The target was a PTS EIIA type-4 domain-containing protein from Lactobacillaceae.

Target sequence: MILVKILLTSHGHLAQGIASGFEFIAGKSDHIMTLELDEKGIGSYCDRLQELLDGETEPVLILADLKGGTPYNESYKYYLAHTEKTRVVSGLNLPMLLELVPQLSDNTTLDEAVQTVLQAGTNGIEVAQDQQDDDDDIEF

Starting minibinder sequence: MSPAERRLLELRYDELRGFYRGSTRSLRRQIRASGLGEAEKAERFAALERQVERRRVVLARPAAPLQ

Modelled complex:
Amino acid sequence: MILVKILLTSHGHLAQGIASGFEFIAGKSDHIMTLELDEKGIGSYCDRLQELLDGETEPVLILADLKGGTPYNESYKYYLAHTEKTRVVSGLNLPMLLELVPQLSDNTTLDEAVQTVLQAGTNGIEVAQDQQDDDDDIEF
Amino acid sequence: MSPAERRLLELRYDELRGFYRGSTRSLRRQIRASGLGEAEKAERFAALERQVERRRVVLARPAAPLQ
Repeated sequence: MILVKILLTSHGHLAQGIASGFEFIAGKSDHIMTLELDEKGIGSYCDRLQELLDGETEPVLILADLKGGTPYNESYKYYLAHTEKTRVVSGLNLPMLLELVPQLSDNTTLDEAVQTVLQAGTNGIEVAQDQQDDDDDIEF
Repeated sequence: MSPAERRLLELRYDELRGFYRGSTRSLRRQIRASGLGEAEKAERFAALERQVERRRVVLARPAAPLQ
């Protein structure tokens, strides 16, 4: 059984904040890991990132807060050395997790997980509009 | 389960349902508004219906334990 793991990585406490919001709504998940760049600096972050990813045997989808930031750039460097094991997506947000994590299965590939978070993350960003009655709302 | 825990569980399911409904509505709008041909749109709608079913399966599972 192979289950994709999710690494949330960010400047400061954003990754833990996103994980907390997810867990509030959907419950705790063993699939989510966090790693935060903090006051200990970039060297400490790089060492912790390397140790975490090297210790993980499952595929890892890495969701970084900002494209071009240290969490993203160091994750991308790891990806270039481990292209079958990891993927990196920027723009970490709560909709990504709410769509992906509850639907993970042993059939979920990294590339499918990437497509899921790209769709959910972008679809979750919307300008509030005049409310319309939508007669075709799907019941859940 | 305590009354407080039950209220939280109910809130969590309601929030997840709200997210699924809103997300599904947005995806339908995107497919309708796309420049895709009718055959491609039909394929996208079929994929969305499968995604909706997966969301229903998630909601039918027992709630994950609180920490």

All structures and binding outcomes were computational predictions, and none was measured in the lab.

## Round 1: position 15

The change was Glu15→Leu in the binder's first helix. The starting design had no reliable pose, so Glu15's contacts were unknown. The change was predicted to leave the binder's hold on the target tighter. Leu15 rested against target Phe24 and Ile25, a hydrophobic patch that probably suited leucine better than a charged carboxylate. This variant became the template.

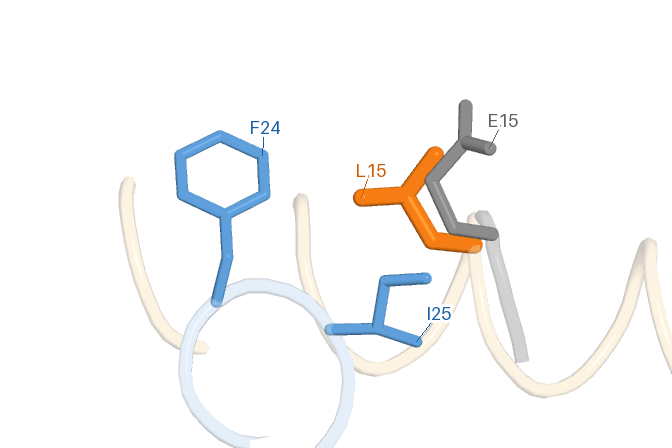
Glu15→Leu, with the old side chain in gray, the new one in orange, and target Phe24 and Ile25 in blue. Here and below, any dashes link polar atoms that lie close in one sampled model; a bond that most other predictions lack is treated as absent in the text.

## Round 2: position 17

Arg17→Pro replaced a first-helix arginine that lay against the target's last residue, Phe140, and hydrogen-bonded to its backbone. In this variant, predicted recognition was far poorer than in the template. No dependable pose remained. Proline could not donate that hydrogen bond and may also have distorted the helix.

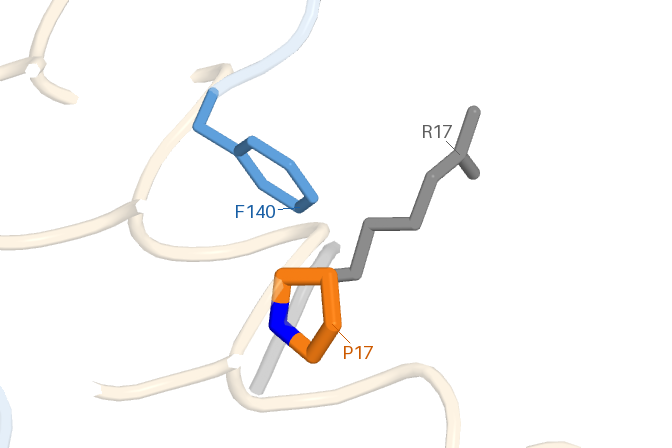
Arg17→Pro beside target Phe140.

## Round 3: position 56

Arg56→Met altered the second helix, where Arg56 formed a salt bridge with target Glu139, bonded to its backbone and contacted Phe140. The binder with methionine was predicted to underperform the template by a wide margin, and could not be placed reliably. Methionine kept a long side chain, which suggested that arginine's charged, hydrogen-bonding tip was what mattered.

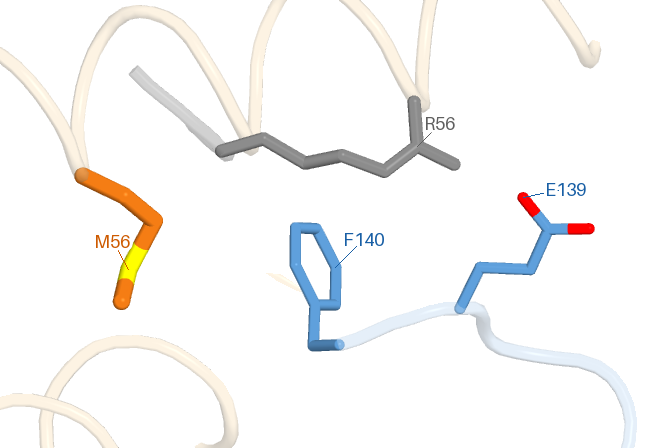
Arg56→Met laid onto the template's pose, with target Glu139 and Phe140.

## Round 4: positions 11 and 54

Leu11→Glu + Arg54→Asn changed one residue in each helix. Leu11 had leaned on target Phe24, while Arg54 had only grazed target Gln103. The pair left the modelled hold far looser than the template's, with no clear binding mode. A charge beside Phe24 was a plausible cause, but neither change was tested alone.

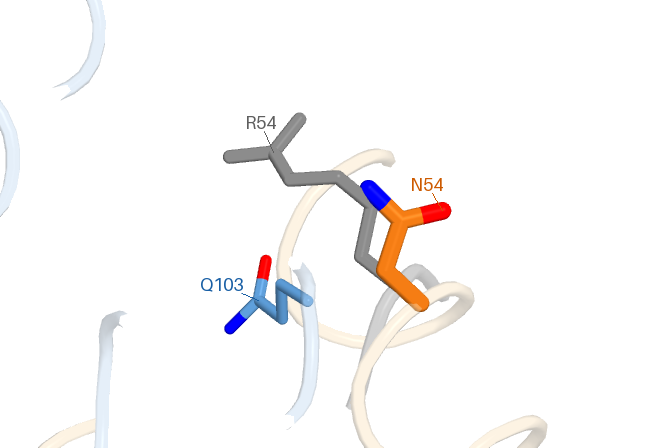
Arg54→Asn near target Gln103.

## Round 5: position 16

Leu16→Ala shortened a first-helix residue that lightly touched target Ile25 and Leu98. Predicted recognition was poorer than in the template. Ala16 still brushed Ile25 but no longer reached Leu98. The salt bridge to target Glu139 passed from binder Arg56 to Arg17, and binder Arg21 lost its contacts with target Ile138. Leucine's bulk may have helped seat the helix despite its light contacts.

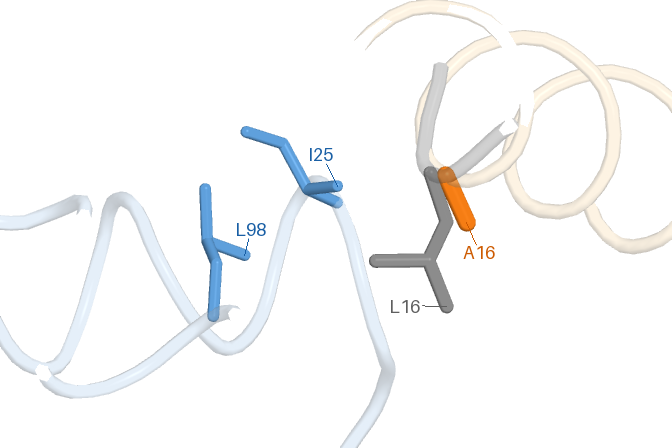
Leu16→Ala with target Ile25 and Leu98.

## Round 6: positions 12 and 21

Arg12→Tyr + Arg21→Phe put aromatic rings on the first helix. Arg12 had hydrogen-bonded to the backbone of target Glu23 and Phe24 and contacted Ile25. Arg21 had bonded to the backbone of target Ile138 and lain against Ile138 and Phe140. This binder was predicted to fall far short of the template and had no trustworthy pose. The rings probably could not replace the backbone bonds, though either change might have been responsible.

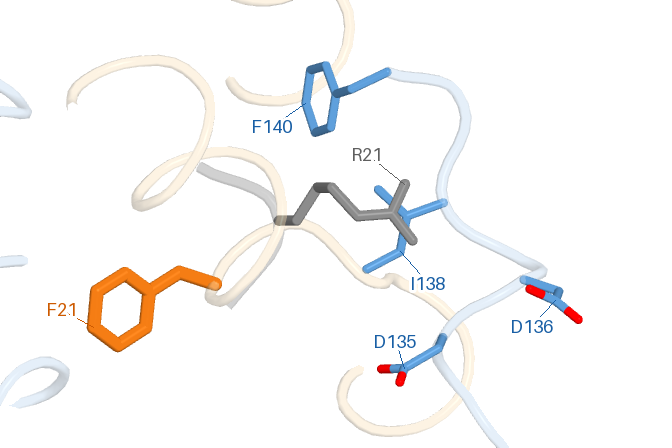
Arg21→Phe laid onto the template's pose, with target Asp135, Asp136, Ile138 and Phe140.

## Round 7: positions 12 and 17

Arg12→Trp + Arg17→Glu replaced arginines that bonded to the target backbone, Arg12 at Glu23 and Phe24, and Arg17 at Phe140. Together they left the computed hold far looser than the template's. No reliable complex formed in the prediction. Lost hydrogen bonds and repulsion between Glu17 and the target's acidic tail were both possible causes.

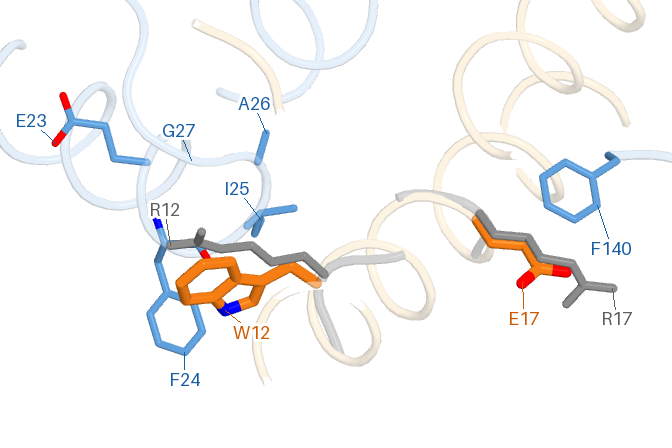
Arg12→Trp + Arg17→Glu with target Glu23 through Gly27 and Phe140.

## Round 8: position 56

Arg56→Trp replaced the second-helix arginine that paired with target Glu139 and touched Phe140. Predicted recognition was far poorer than in the template, and the binder's placement became uncertain. Tryptophan, like methionine, offered packing surface without charge, again pointing to arginine's polar bonds with the tail.

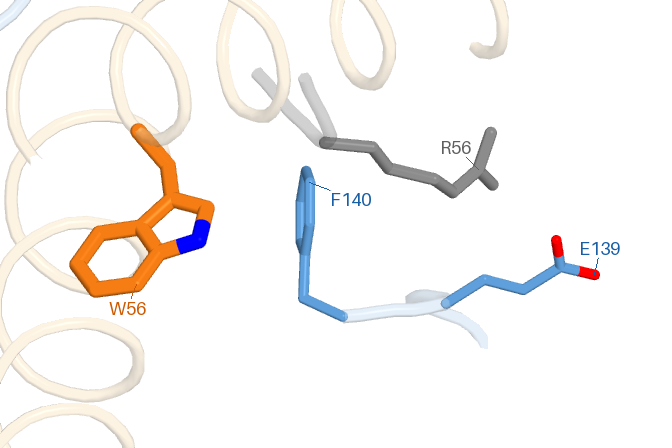
Arg56→Trp laid onto the template's pose, with target Glu139 and Phe140.

## Round 9: positions 52 and 59

Val52→Trp + Leu59→Val resized two second-helix residues that sat against target Phe140. The binder with both was predicted to underperform the template. Both new residues still met Phe140, Trp52 also reached target Ile138, and binder Ser23 gained a hydrogen bond to target Glu99. However, binder Arg17 and Arg21 lost their bonds to the tail's backbone, and Arg21 lost contact with Phe140. The reshaped surface may have shifted the tail away from those arginines.

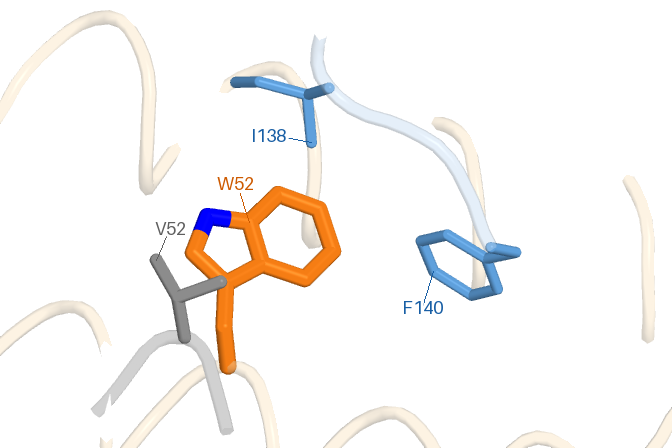
Val52→Trp with target Ile138 and Phe140.

## Round 10: position 51

Gln51→Arg replaced a second-helix residue that hydrogen-bonded to target Glu99 and Gln119. It left the predicted hold looser than the template's. Arg51 formed a salt bridge with Glu99 and kept the Gln119 bond, and binder Arg32 gained a salt bridge with target Asp135. Meanwhile, binder Leu15 lost target Phe24, and binder Ser23 lost a hydrogen bond to target Asn123. Fitting the longer side chain may have cost more than the new charge pairs returned.

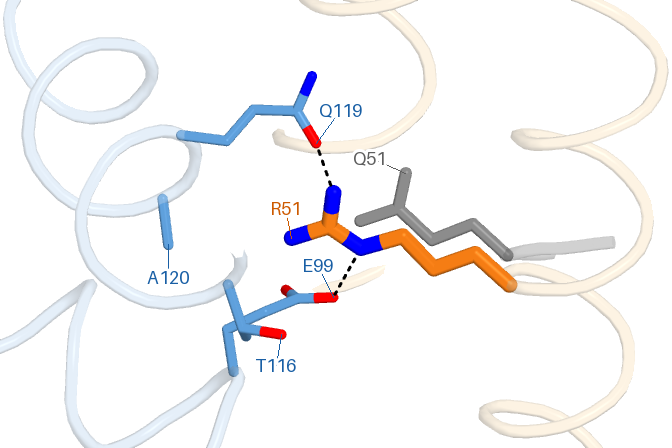
Gln51→Arg with target Glu99, Thr116, Gln119 and Ala120.

## Round 11: positions 12 and 19

Arg12→Val + Phe19→His altered the first helix, where Arg12 engaged target Glu23 through Ile25 and Phe19 covered target Pro95 and Leu98. Modelled recognition was far poorer than in the template, with no credible pose. Valine could not make arginine's hydrogen bonds, and histidine was more polar than phenylalanine, so either or both could have contributed.

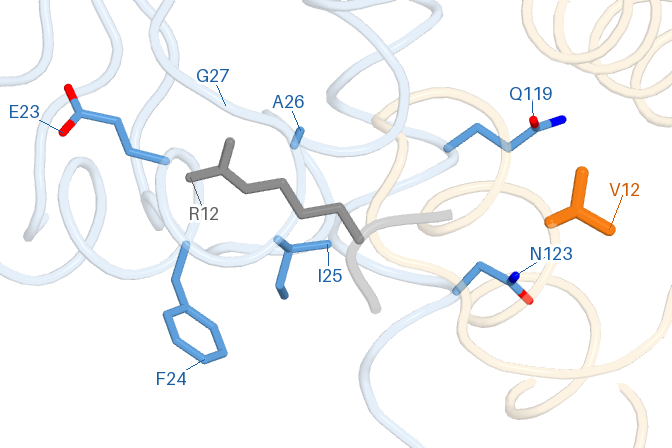
Arg12→Val laid onto the template's pose, with target Glu23 through Gly27, Gln119 and Asn123.

## Round 12: position 32

Arg32→Lys changed a first-helix residue that formed a salt bridge with target Asp134. The binder with lysine roughly matched the template in predicted binding, and the change was not kept. Lys32 only skimmed Asp134, and binder Arg56 lost its backbone bond to target Glu139 and its contact with Phe140. The Asp134 bridge appeared dispensable, but the contacts did not explain why the Arg56 losses were tolerated.

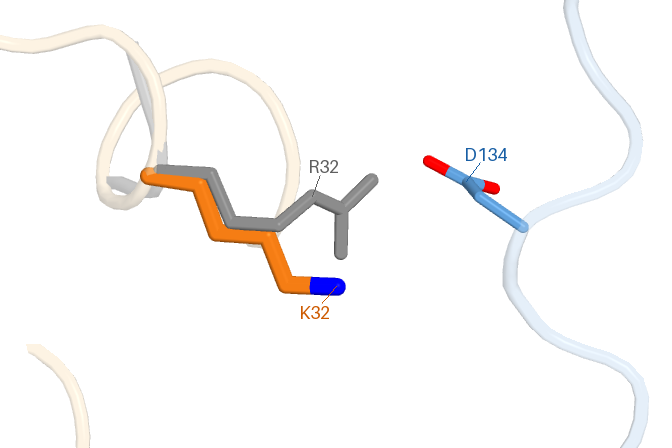
Arg32→Lys beside target Asp134.

## Round 13: position 25

Arg25→Pro replaced a first-helix arginine salt-bridged to target Asp135. It left the predicted hold about as it was, and the template stayed unchanged. Pro25 made glancing contact with target Asp133 and Asp137. Binder Arg12 reached target Gly27 and binder Arg28 paired with target Glu139, while binder Arg21 lost target Ile138 and binder Ser23 lost a backbone hydrogen bond with target Asn123. The gains may have offset the losses as the tail rearranged.

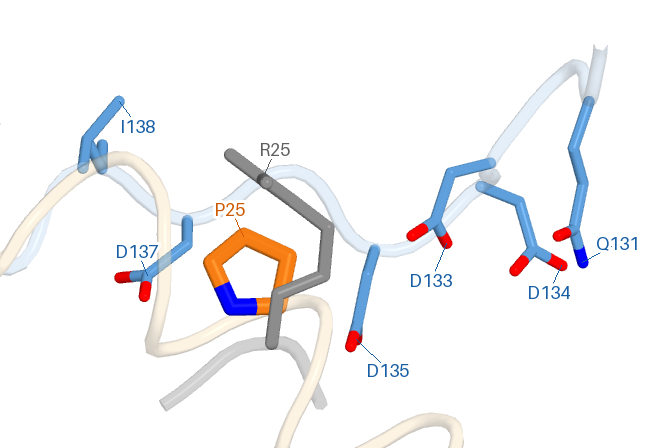
Arg25→Pro with target Gln131, Asp133, Asp134, Asp135, Asp137 and Ile138.

## Round 14: position 55

Arg55→Tyr changed a second-helix residue that formed a salt bridge with target Glu99 and touched Phe140. Predicted recognition improved over the template. Tyr55 hydrogen-bonded to Glu99 and lay against both Glu99 and Phe140. Binder Ser23 traded a hydrogen bond with target Asn123 for one with Glu99, and binder Gln51 lost its Glu99 bond. The ring probably filled this space better while its hydroxyl still satisfied the carboxylate. The variant, carrying Leu15 and Tyr55, became the template.

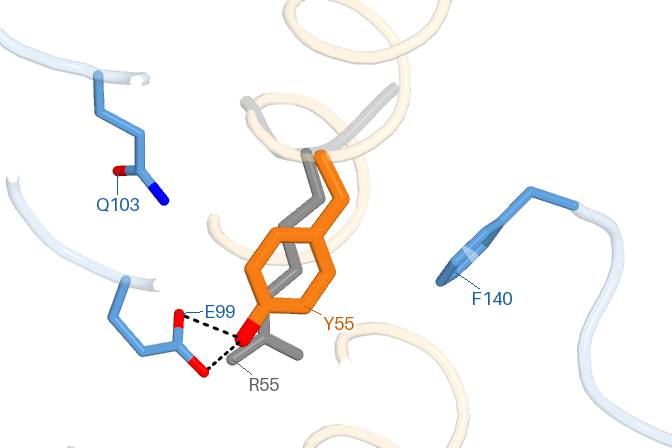
Arg55→Tyr with target Glu99, Gln103 and Phe140.

## Round 15: positions 20 and 54

Tyr20→Val + Arg54→Thr shortened a residue on each helix. Tyr20 had bonded to the backbone of target Leu98 and contacted Phe140. In this template, Arg54 lay along target Gln103 and hydrogen-bonded to it. The binder with both changes was predicted to underperform the template severely and lacked a reliable pose. The short, branched side chains probably could not reach those partners and suited a helix less well, though their effects were not separated.

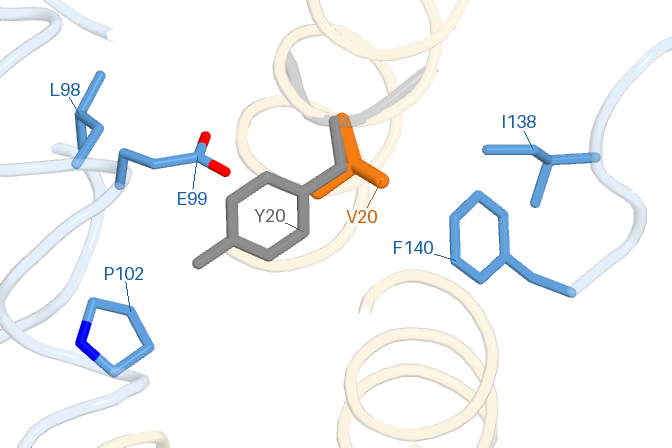
Tyr20→Val with target Leu98, Glu99, Pro102, Ile138 and Phe140.

## Round 16: positions 49 and 62

Glu49→Arg + Pro62→Tyr replaced two second-helix residues that had no consistent target contact. The pair left the predicted hold tighter than the template's, and both were kept. Tyr62 settled against target Ala26 and hydrogen-bonded to its backbone, Arg49 found no lasting partner on the target, and binder Arg32 lost its salt bridge with target Asp134. Tyr62's contact was the most visible explanation, but removing proline or adding positive charge against an acidic target might also have helped.

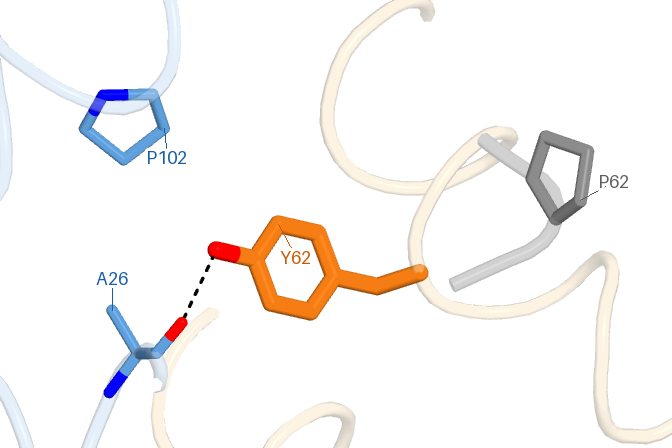
Pro62→Tyr, with the old binder laid onto the new pose, beside target Ala26 and Pro102.

## The resulting design

The best design carried Glu15→Leu + Glu49→Arg + Arg55→Tyr + Pro62→Tyr. It was predicted to bind far better than the start, with a confidently modelled interface.

Final sequence: MSPAERRLLELRYDLLRGFYRGSTRSLRRQIRASGLGEAEKAERFAALRRQVERYRVVLARYAAPLQ

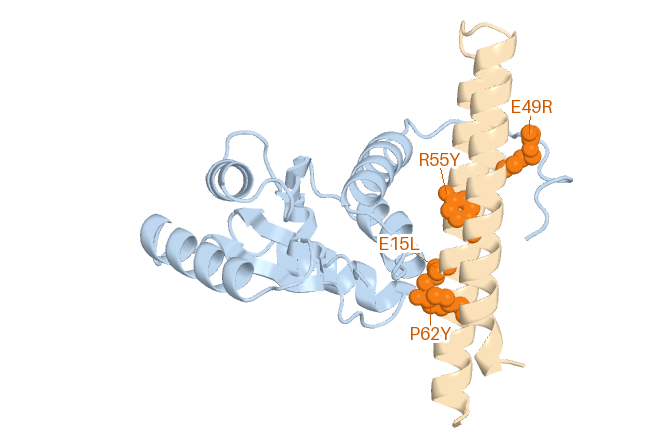
The whole final complex, with the target in pale blue, the binder in pale orange and side chains that differ from the start as orange spheres.

## What the target wanted

At target Glu23 through Gly27, the predictions favored hydrophobic packing edged with backbone hydrogen bonds: binder leucines at 11, 15 and 16, with Arg12 and Tyr62. Only positions 15 and 16 were tested singly.

Along target Pro95 through Gln103, they favored aromatic binder residues: Phe19 for packing, and Tyr20 and Tyr55 for both packing and hydrogen bonds. The evidence was clearest for Tyr55.

At the end of the target's tail, Ile138 through Phe140, they favored binder arginines at 17, 21 and 56 bonding to the backbone, with Val52 and Leu59 against Phe140. Binder positions 25 and 32, facing the preceding aspartates, were more tolerant.

The predictions argued against acidic residues beside target Phe24 and Ile25 and, on the binder, against alanine at 16, proline at 17, arginine at 51 and hydrophobic replacements at 56. Extra salt bridges alone did not ensure better predicted binding.